# Fitting a minibinder to a strand and helices of an IS605 transposase

An exposed β-strand poses a double chemical problem: its backbone needs hydrogen-bond partners, while its nonpolar side chains need shelter from water. The target here, a sequence from an IS605 OrfB family transposase of Clostridia that may represent a single domain, presents such a strand alongside helices that mix hydrophobic residues with lysines.

Target sequence: MQTVTLRVKLLKPNKGKLEKMSRMLESYRQACAWFLEQAEILNTTSRTRLNRETYQRARDLFDLNRGTLQCAMLKVLSAKRSSLSQSAGAKRPAHLSLRKQFR

Starting binder, 77 residues: QKFVRVKSADFDFDTYELTVTVDVSDALSAKIEREGKDVIDDLERVVGARFQRALDQGSADLFRLAAPGYEFNYNNQ

All structures and outcomes here are computed, and none has been confirmed by experiment. Target residues are always labelled as such; all others belong to the binder.

In the starting model, the binder's second strand pairs with the target strand, with backbone hydrogen bonds from Y16, L18, V20, V22 and V24 to target L10, V8, L6, V4 and Q2, respectively. Helix 2 lies over the strand's side chains, and helix 3 meets the target helices.

Each round applies several substitutions to the baseline, the best design so far. They are carried forward only if the variant improves on it, and their individual effects cannot be separated.

## Round 1: R5Y + S25N + A60D

The result is a predicted loss. In helix 3, D60 hydrogen-bonds to target N65 and T68, which alanine only grazed. Y5 in strand 1 settles against target M1, while loop residue N25 finds no lasting partner. The added contacts do not explain the loss, and the starting design remains the baseline.

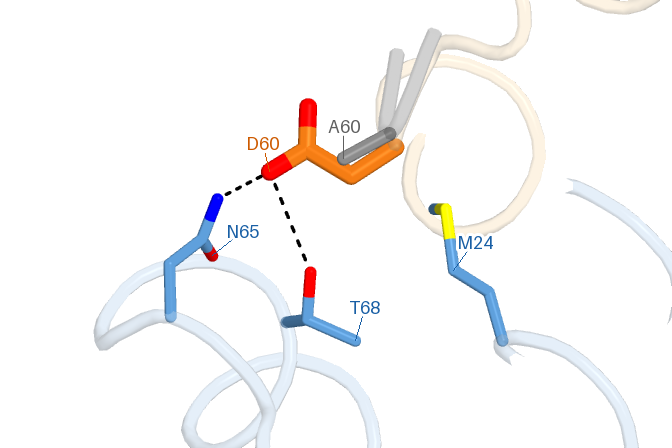
A60D beside target M24, N65 and T68, with the old side chain gray, the new one orange and target residues blue. Here and below, any dashes link polar atoms that lie close in one sampled model; the text counts only contacts that most of the models share.

## Round 2: D26S + L55F + R64K

This set gives a predicted gain and becomes the baseline. In helix 2, F55 keeps leucine's contacts with target L10 and P13 and also reaches target M21, plausibly filling the space between strand and helix better. S26 has no stable contact, and K64 largely withdraws from target C71. Elsewhere, target K75 acquires a salt bridge with D10 and a hydrogen bond with the A9 backbone.

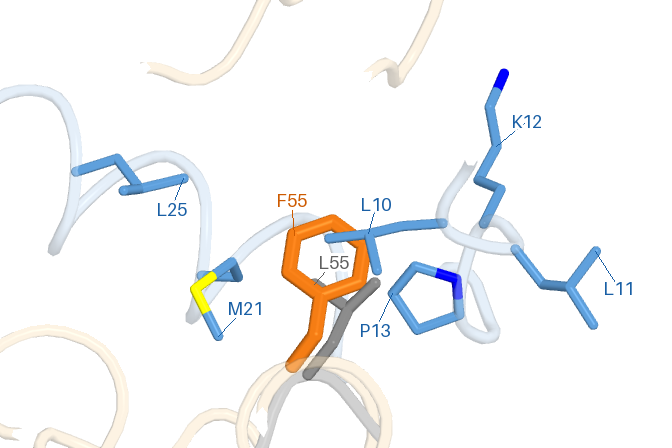
L55F with target L10, L11, K12, P13, M21 and L25.

## Round 3: D10E + L62F + E71Q

A predicted gain follows, and all three substitutions are kept. L62 in helix 3 rested on target M21; F62 also covers target L10 and L25, a nonpolar patch that should suit an aromatic ring. E10 in strand 1 preserves the salt bridge to target K75, while position 71 in strand 3 stays out of contact.

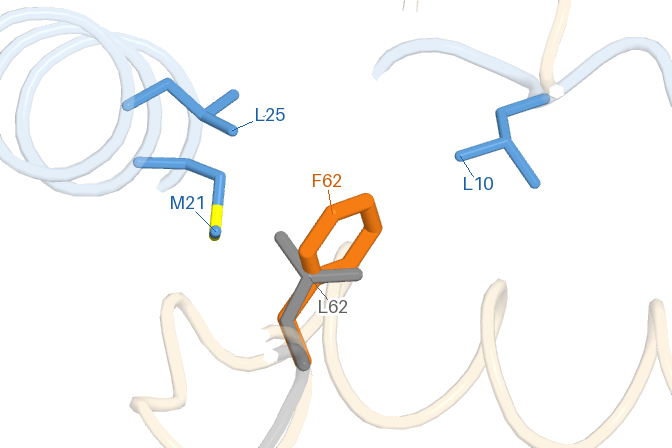
L62F with target L10, M21 and L25.

## Round 4: E44V + F55P + S59M

Together these produce a large predicted loss. P55 trades the ring's contacts with target L10, P13 and M21 for one with target K17, and proline may also distort helix 2. V44 cannot make glutamate's hydrogen bond to the target R7 backbone, and both bonds to target K75 disappear. Loop residue M59 adds contact with target M21 and M24, evidently too little to compensate.

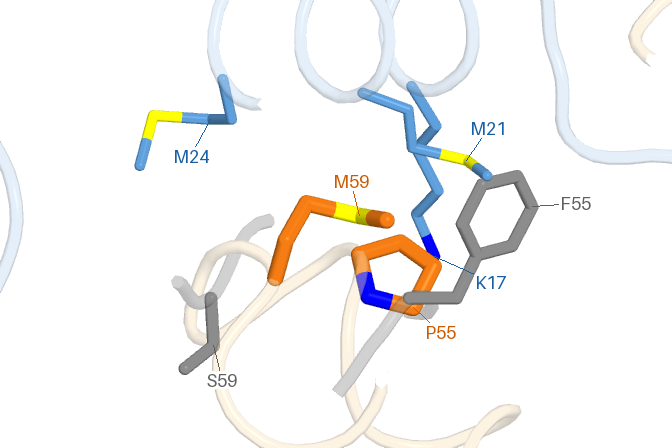
F55P and S59M with target K17, M21 and M24, the old binder laid onto the new pose.

## Round 5: F13N + L18I + A67E

The predicted loss is large. Loop residue F13 lay against target L25, which the smaller, polar asparagine only brushes, so lost hydrophobic cover is a likely contributor. I18 retains the backbone pairing with target V8 and adds contact with target L10. E67 reaches target L74 as well as target C71, but brings a charge to nonpolar neighbors.

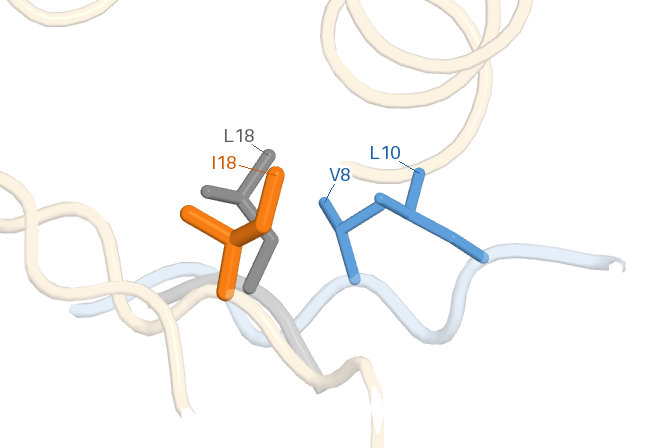
L18I with target V8 and L10.

## Round 6: K7E + L43F + D56P

This combination brings a large predicted loss, with no reliable placement of the binder. In the baseline, K7 and D56 are at the margins of the interface, while L43 sits against target L6. A bulkier ring at 43 or a proline at 56 could disturb helix 2, though no new contacts can be trusted to show it.

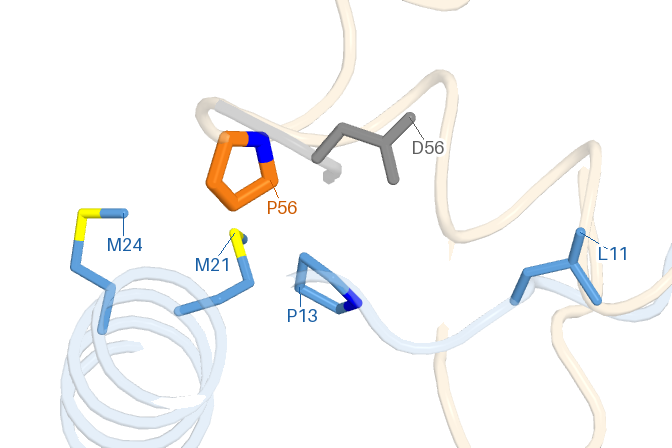
D56P with target L11, P13, M21 and M24, the variant laid onto the earlier design's pose.

## Round 7: V22W + D23R + F63Y

The variant shows a large predicted loss, and its binding position is uncertain. In the baseline, V22 nestles against target V4 and L6, D23 hydrogen-bonds to target T3, and F63 lies among target M21, M24, L25, Y28 and T68. Tryptophan may crowd the paired strands, arginine reverses a charge, and tyrosine brings a hydroxyl to a mostly hydrophobic pocket.

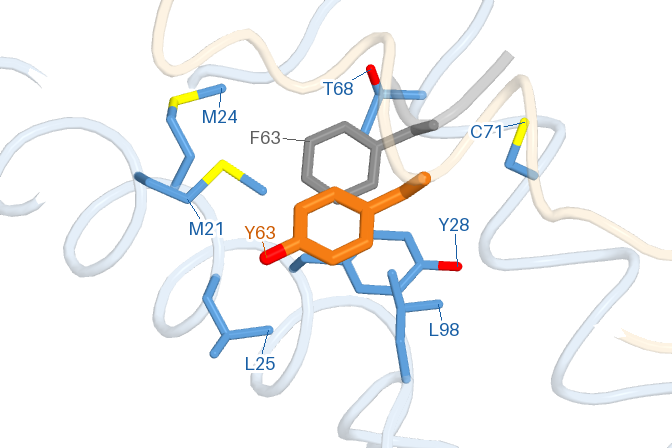
F63Y with target M21, M24, L25, Y28, T68, C71 and L98.

## Round 8: V22S + I32Q + Q52I

Here a large predicted loss comes with a different binding pose. S22 keeps the backbone bond to target V4 but loses valine's packing on target V4 and L6, suggesting that pairing alone is insufficient. In helix 2, I52 gives up glutamine's contacts with target L10 and L11, including a hydrogen bond to the latter's backbone. Q32 in helix 1 loses an already faint contact.

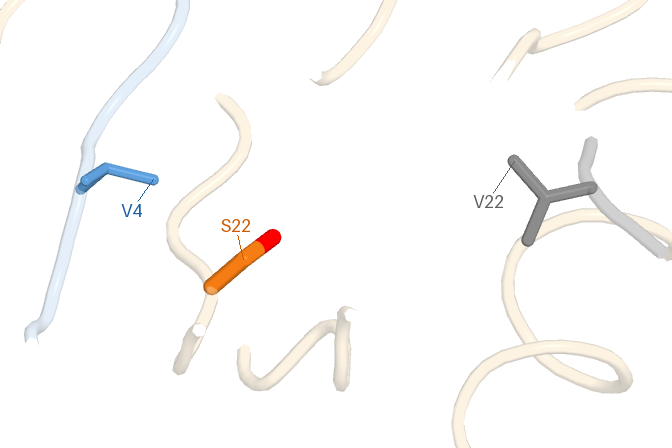
V22S with target V4, the old binder laid onto the new pose.

## Round 9: E10W + D23Q + A60S

These substitutions amount to a predicted loss. W10 leans on target K100 and Q101 in place of the salt bridge to target K75. Q23 still touches target M1 but drops the hydrogen bond to target T3. S60 gains one to target N65, yet the two original acidic interactions appear to be worth more.

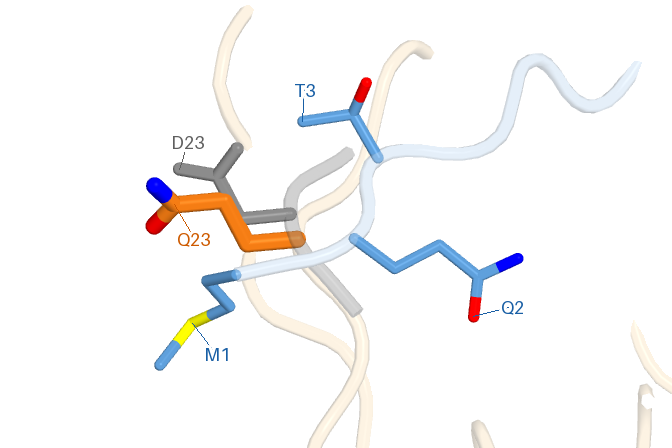
D23Q with target M1, Q2 and T3.

## Round 10: E10D + D56E + F63V

A large predicted loss results. V63 touches target M24, Y28 and C71 but no longer target M21, L25 or T68, probably leaving the pocket underfilled. E56 remains peripheral. D10 and A9 both lose target K75; since aspartate made that salt bridge in round 2, its shorter reach is unlikely to be the whole explanation.

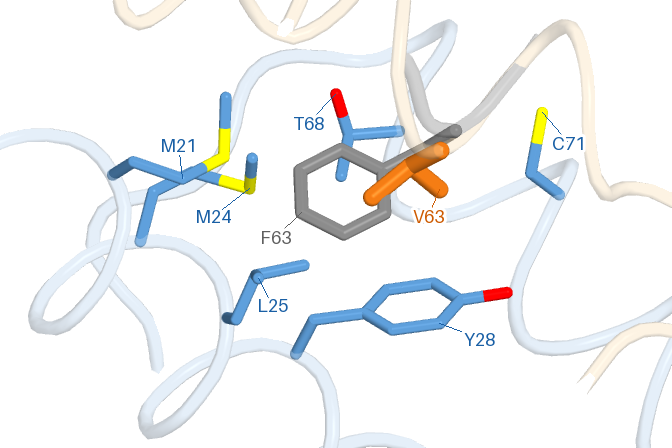
F63V with target M21, M24, L25, Y28, T68 and C71.

## Round 11: V22R + S29I + F63L

The outcome is a large predicted loss, and the binder shifts on the target. L63 keeps most of phenylalanine's partners but misses target M21. R22 holds its backbone bond while losing the packing on target V4 and L6, a poor setting for a long, charged chain. In helix 1, I29 replaces a hydrogen bond to target Q2 with simple contact. Both bonds to target K75 also break.

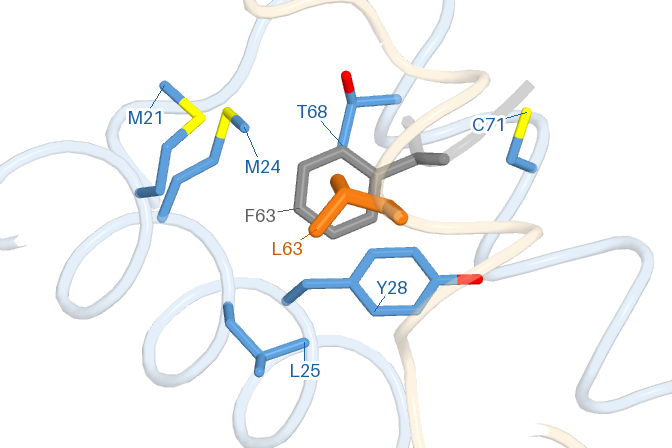
F63L with target M21, M24, L25, Y28, T68 and C71.

## Round 12: Y16V + T19I + D23V

Changing these three strand 2 residues gives a predicted loss. V16 still pairs with target L10 and now packs against it, but abandons the ring's contacts with target K12 and L18. I19 gains contact with target R7, while V23 cannot hydrogen-bond to target T3. Although β-branched residues generally suit strands, here they seem to displace more useful side chains.

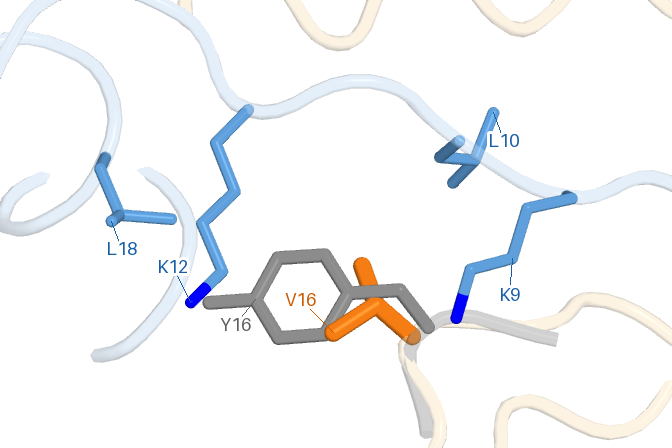
Y16V with target K9, L10, K12 and L18.

## Round 13: E10V + D56E + A67V

This variant registers a predicted loss. Uncharged V10 forfeits the salt bridge to target K75, a plausible cause, and E56 stays at the rim. V67 extends from target C71 to target L74, but neighboring P68 loses that same leucine, so the loop mostly redistributes its packing.

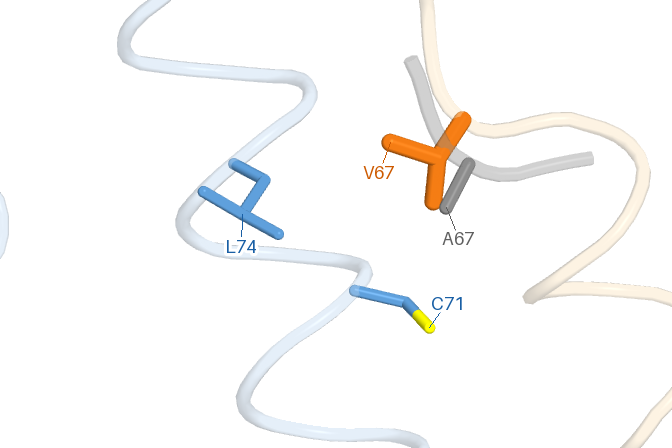
A67V with target C71 and L74.

## Round 14: E44K + G58P + F63A

The set incurs a large predicted loss and yields no dependable pose. Alanine removes the ring that filled the pocket around target M24, L25 and Y28. Lysine puts a positive charge near target R7, whose backbone E44 hydrogen-bonded, and proline constrains the loop leading into helix 3. Any of these could contribute.

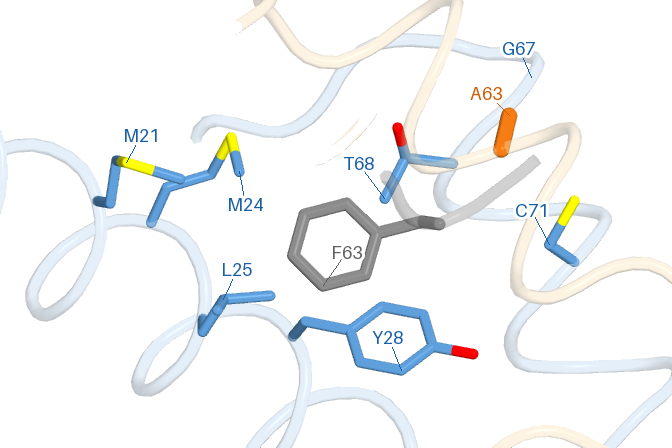
F63A with target M21, M24, L25, Y28, G67, T68 and C71.

## Round 15: K2F + D14K + T15N

The result is a predicted gain, and this variant becomes the baseline. Loop positions 2 and 14 make no lasting target contact before or after, and N15 only skims target K9, as threonine did. Nearby F13, however, now reaches target L18 and S22 in addition to target L25. The benefit may be indirect, through a better-seated loop.

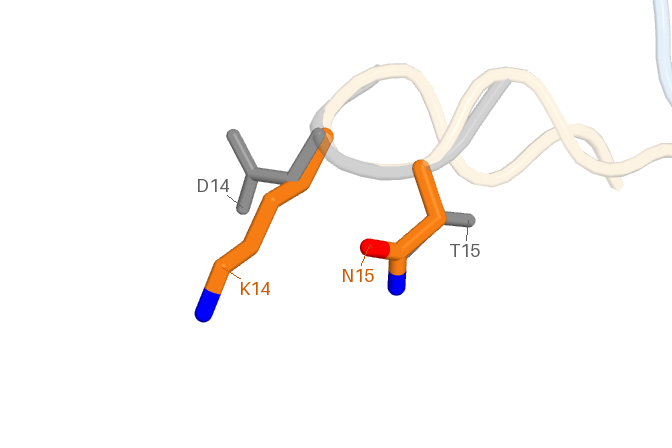
T15N and D14K, with no target residue close enough to be drawn.

## Round 16: F11L + L18F + D56E

These changes cause a large predicted loss. In strand 1, F11 spanned target L10 and L25; L11 leaves both and only grazes target R29, probably weakening the hydrophobic center. F18 keeps its backbone bond but moves its packing from target V8 to target L10. E56 gains a backbone hydrogen bond with target K17, while E10 loses its salt bridge and F63 loses target M21.

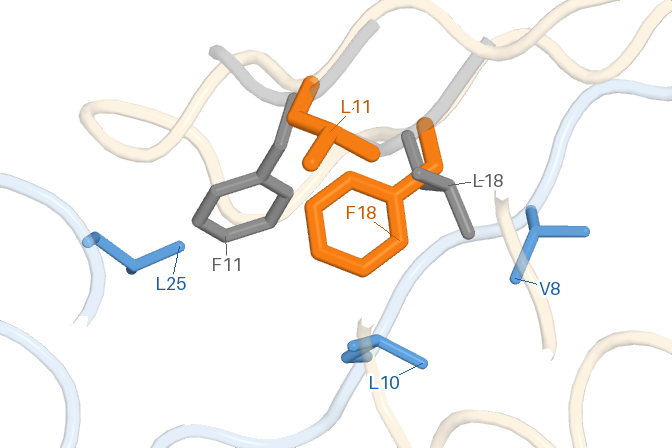
L18F and F11L with target V8, L10 and L25.

## Round 17: D23H + A60T + F63Q

The variant suffers a large predicted loss. Q63 leaves the pocket for target L64 and N65, as might be expected of a polar amide offered a nonpolar site. H23 touches target M1 and T3 without aspartate's hydrogen bond, and T60 has no stable partner. P68 also comes away from target L74 and S78.

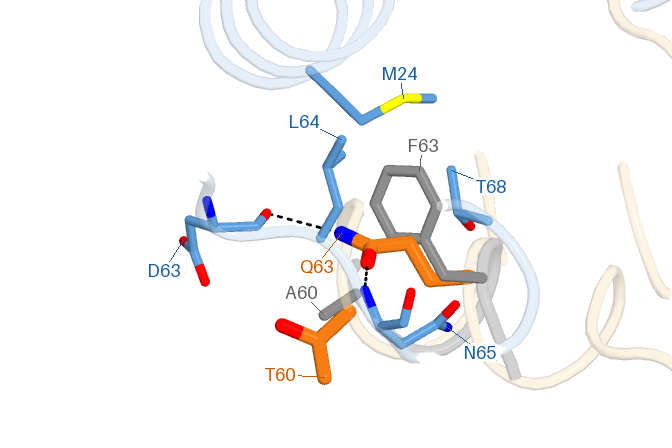
F63Q and A60T with target M24, D63, L64, N65 and T68, the old binder laid onto the new pose.

## Round 18: S29L + D56Y + F62V

The computed effect is a large loss. V62 retains target M21 but not target L10 or L25, consistent with the value of a ring suggested in round 3. L29 touches target Q2 without serine's hydrogen bond, and V22 and V24 lose packing along the target strand. New contacts from Y56 to target K12 and P13 do not make up the difference.

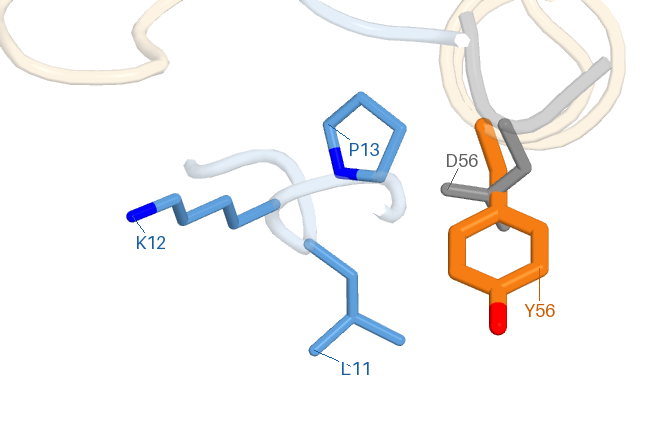
D56Y with target L11, K12 and P13.

## Round 19: V20Y + S29H + V47M

This combination gives a predicted loss. Y20 keeps its backbone bond to target L6 and adds side-chain contact there, while M47 in helix 2 touches that leucine as valine did. H29 loses the hydrogen bond to target Q2, I40 leaves target V4, and F13 leaves target L18. The extra bulk may be displacing neighboring contacts.

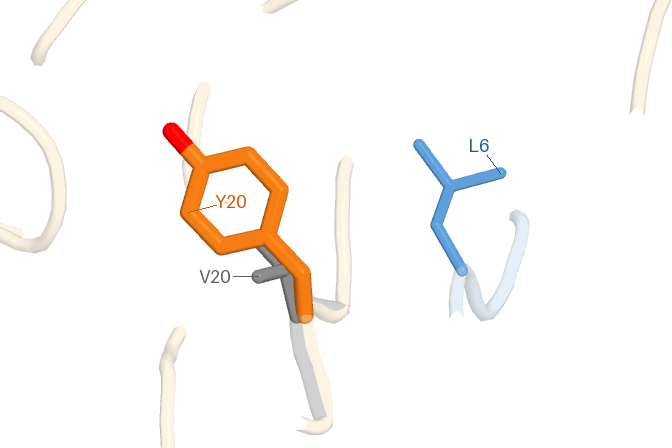
V20Y with target L6.

## The resulting design

The best design is the round 15 baseline, carrying K2F + D10E + D14K + T15N + D26S + L55F + L62F + R64K + E71Q. It shows a large predicted gain over the start, with a confidently modelled interface.

Final sequence: QFFVRVKSAEFDFKNYELTVTVDVSSALSAKIEREGKDVIDDLERVVGARFQRAFDQGSADFFKLAAPGYQFNYNNQ

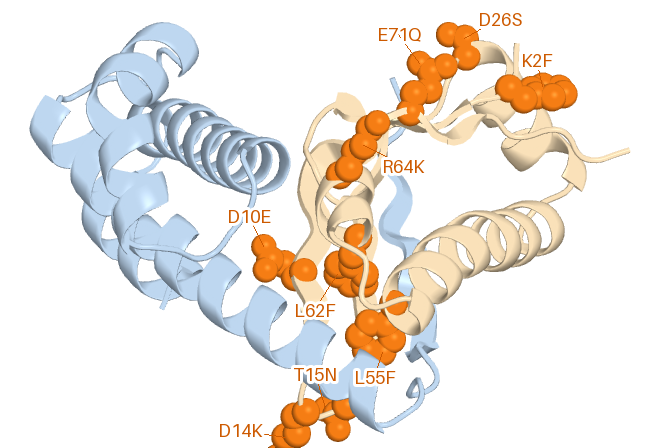
The whole final complex, with the target pale blue, the binder pale orange and side chains that differ from the start as orange spheres.

## What this target wants from a binder

The predictions favor a binder strand paired with the target from Q2 to L10, with side chains sheltering the junction. That means a compact hydrophobic residue such as V22 against target V4 and L6, supported by I40, L43 and V47, and a ring such as Y16 reaching target K12 and L18.

They also favor phenylalanines at 11, 13, 55, 62 and 63 over the nonpolar surface around target L10, M21 and L25. The evidence is broadest at 63, where variants with tyrosine, valine, leucine, alanine or glutamine all show large predicted losses, though always alongside other substitutions.

Around this center, the models prefer specific polar partners: E10 and the A9 backbone for target K75, D23 for target T3, S29 for target Q2, and E44 and Q52 for the backbone of target R7 and L11.

The predictions argue against shrinking the aromatic residues or making them polar, placing bulky or polar groups at 22, introducing proline at the end of helix 2 or in the following loop, and trading established hydrogen bonds for extra contact at the rim.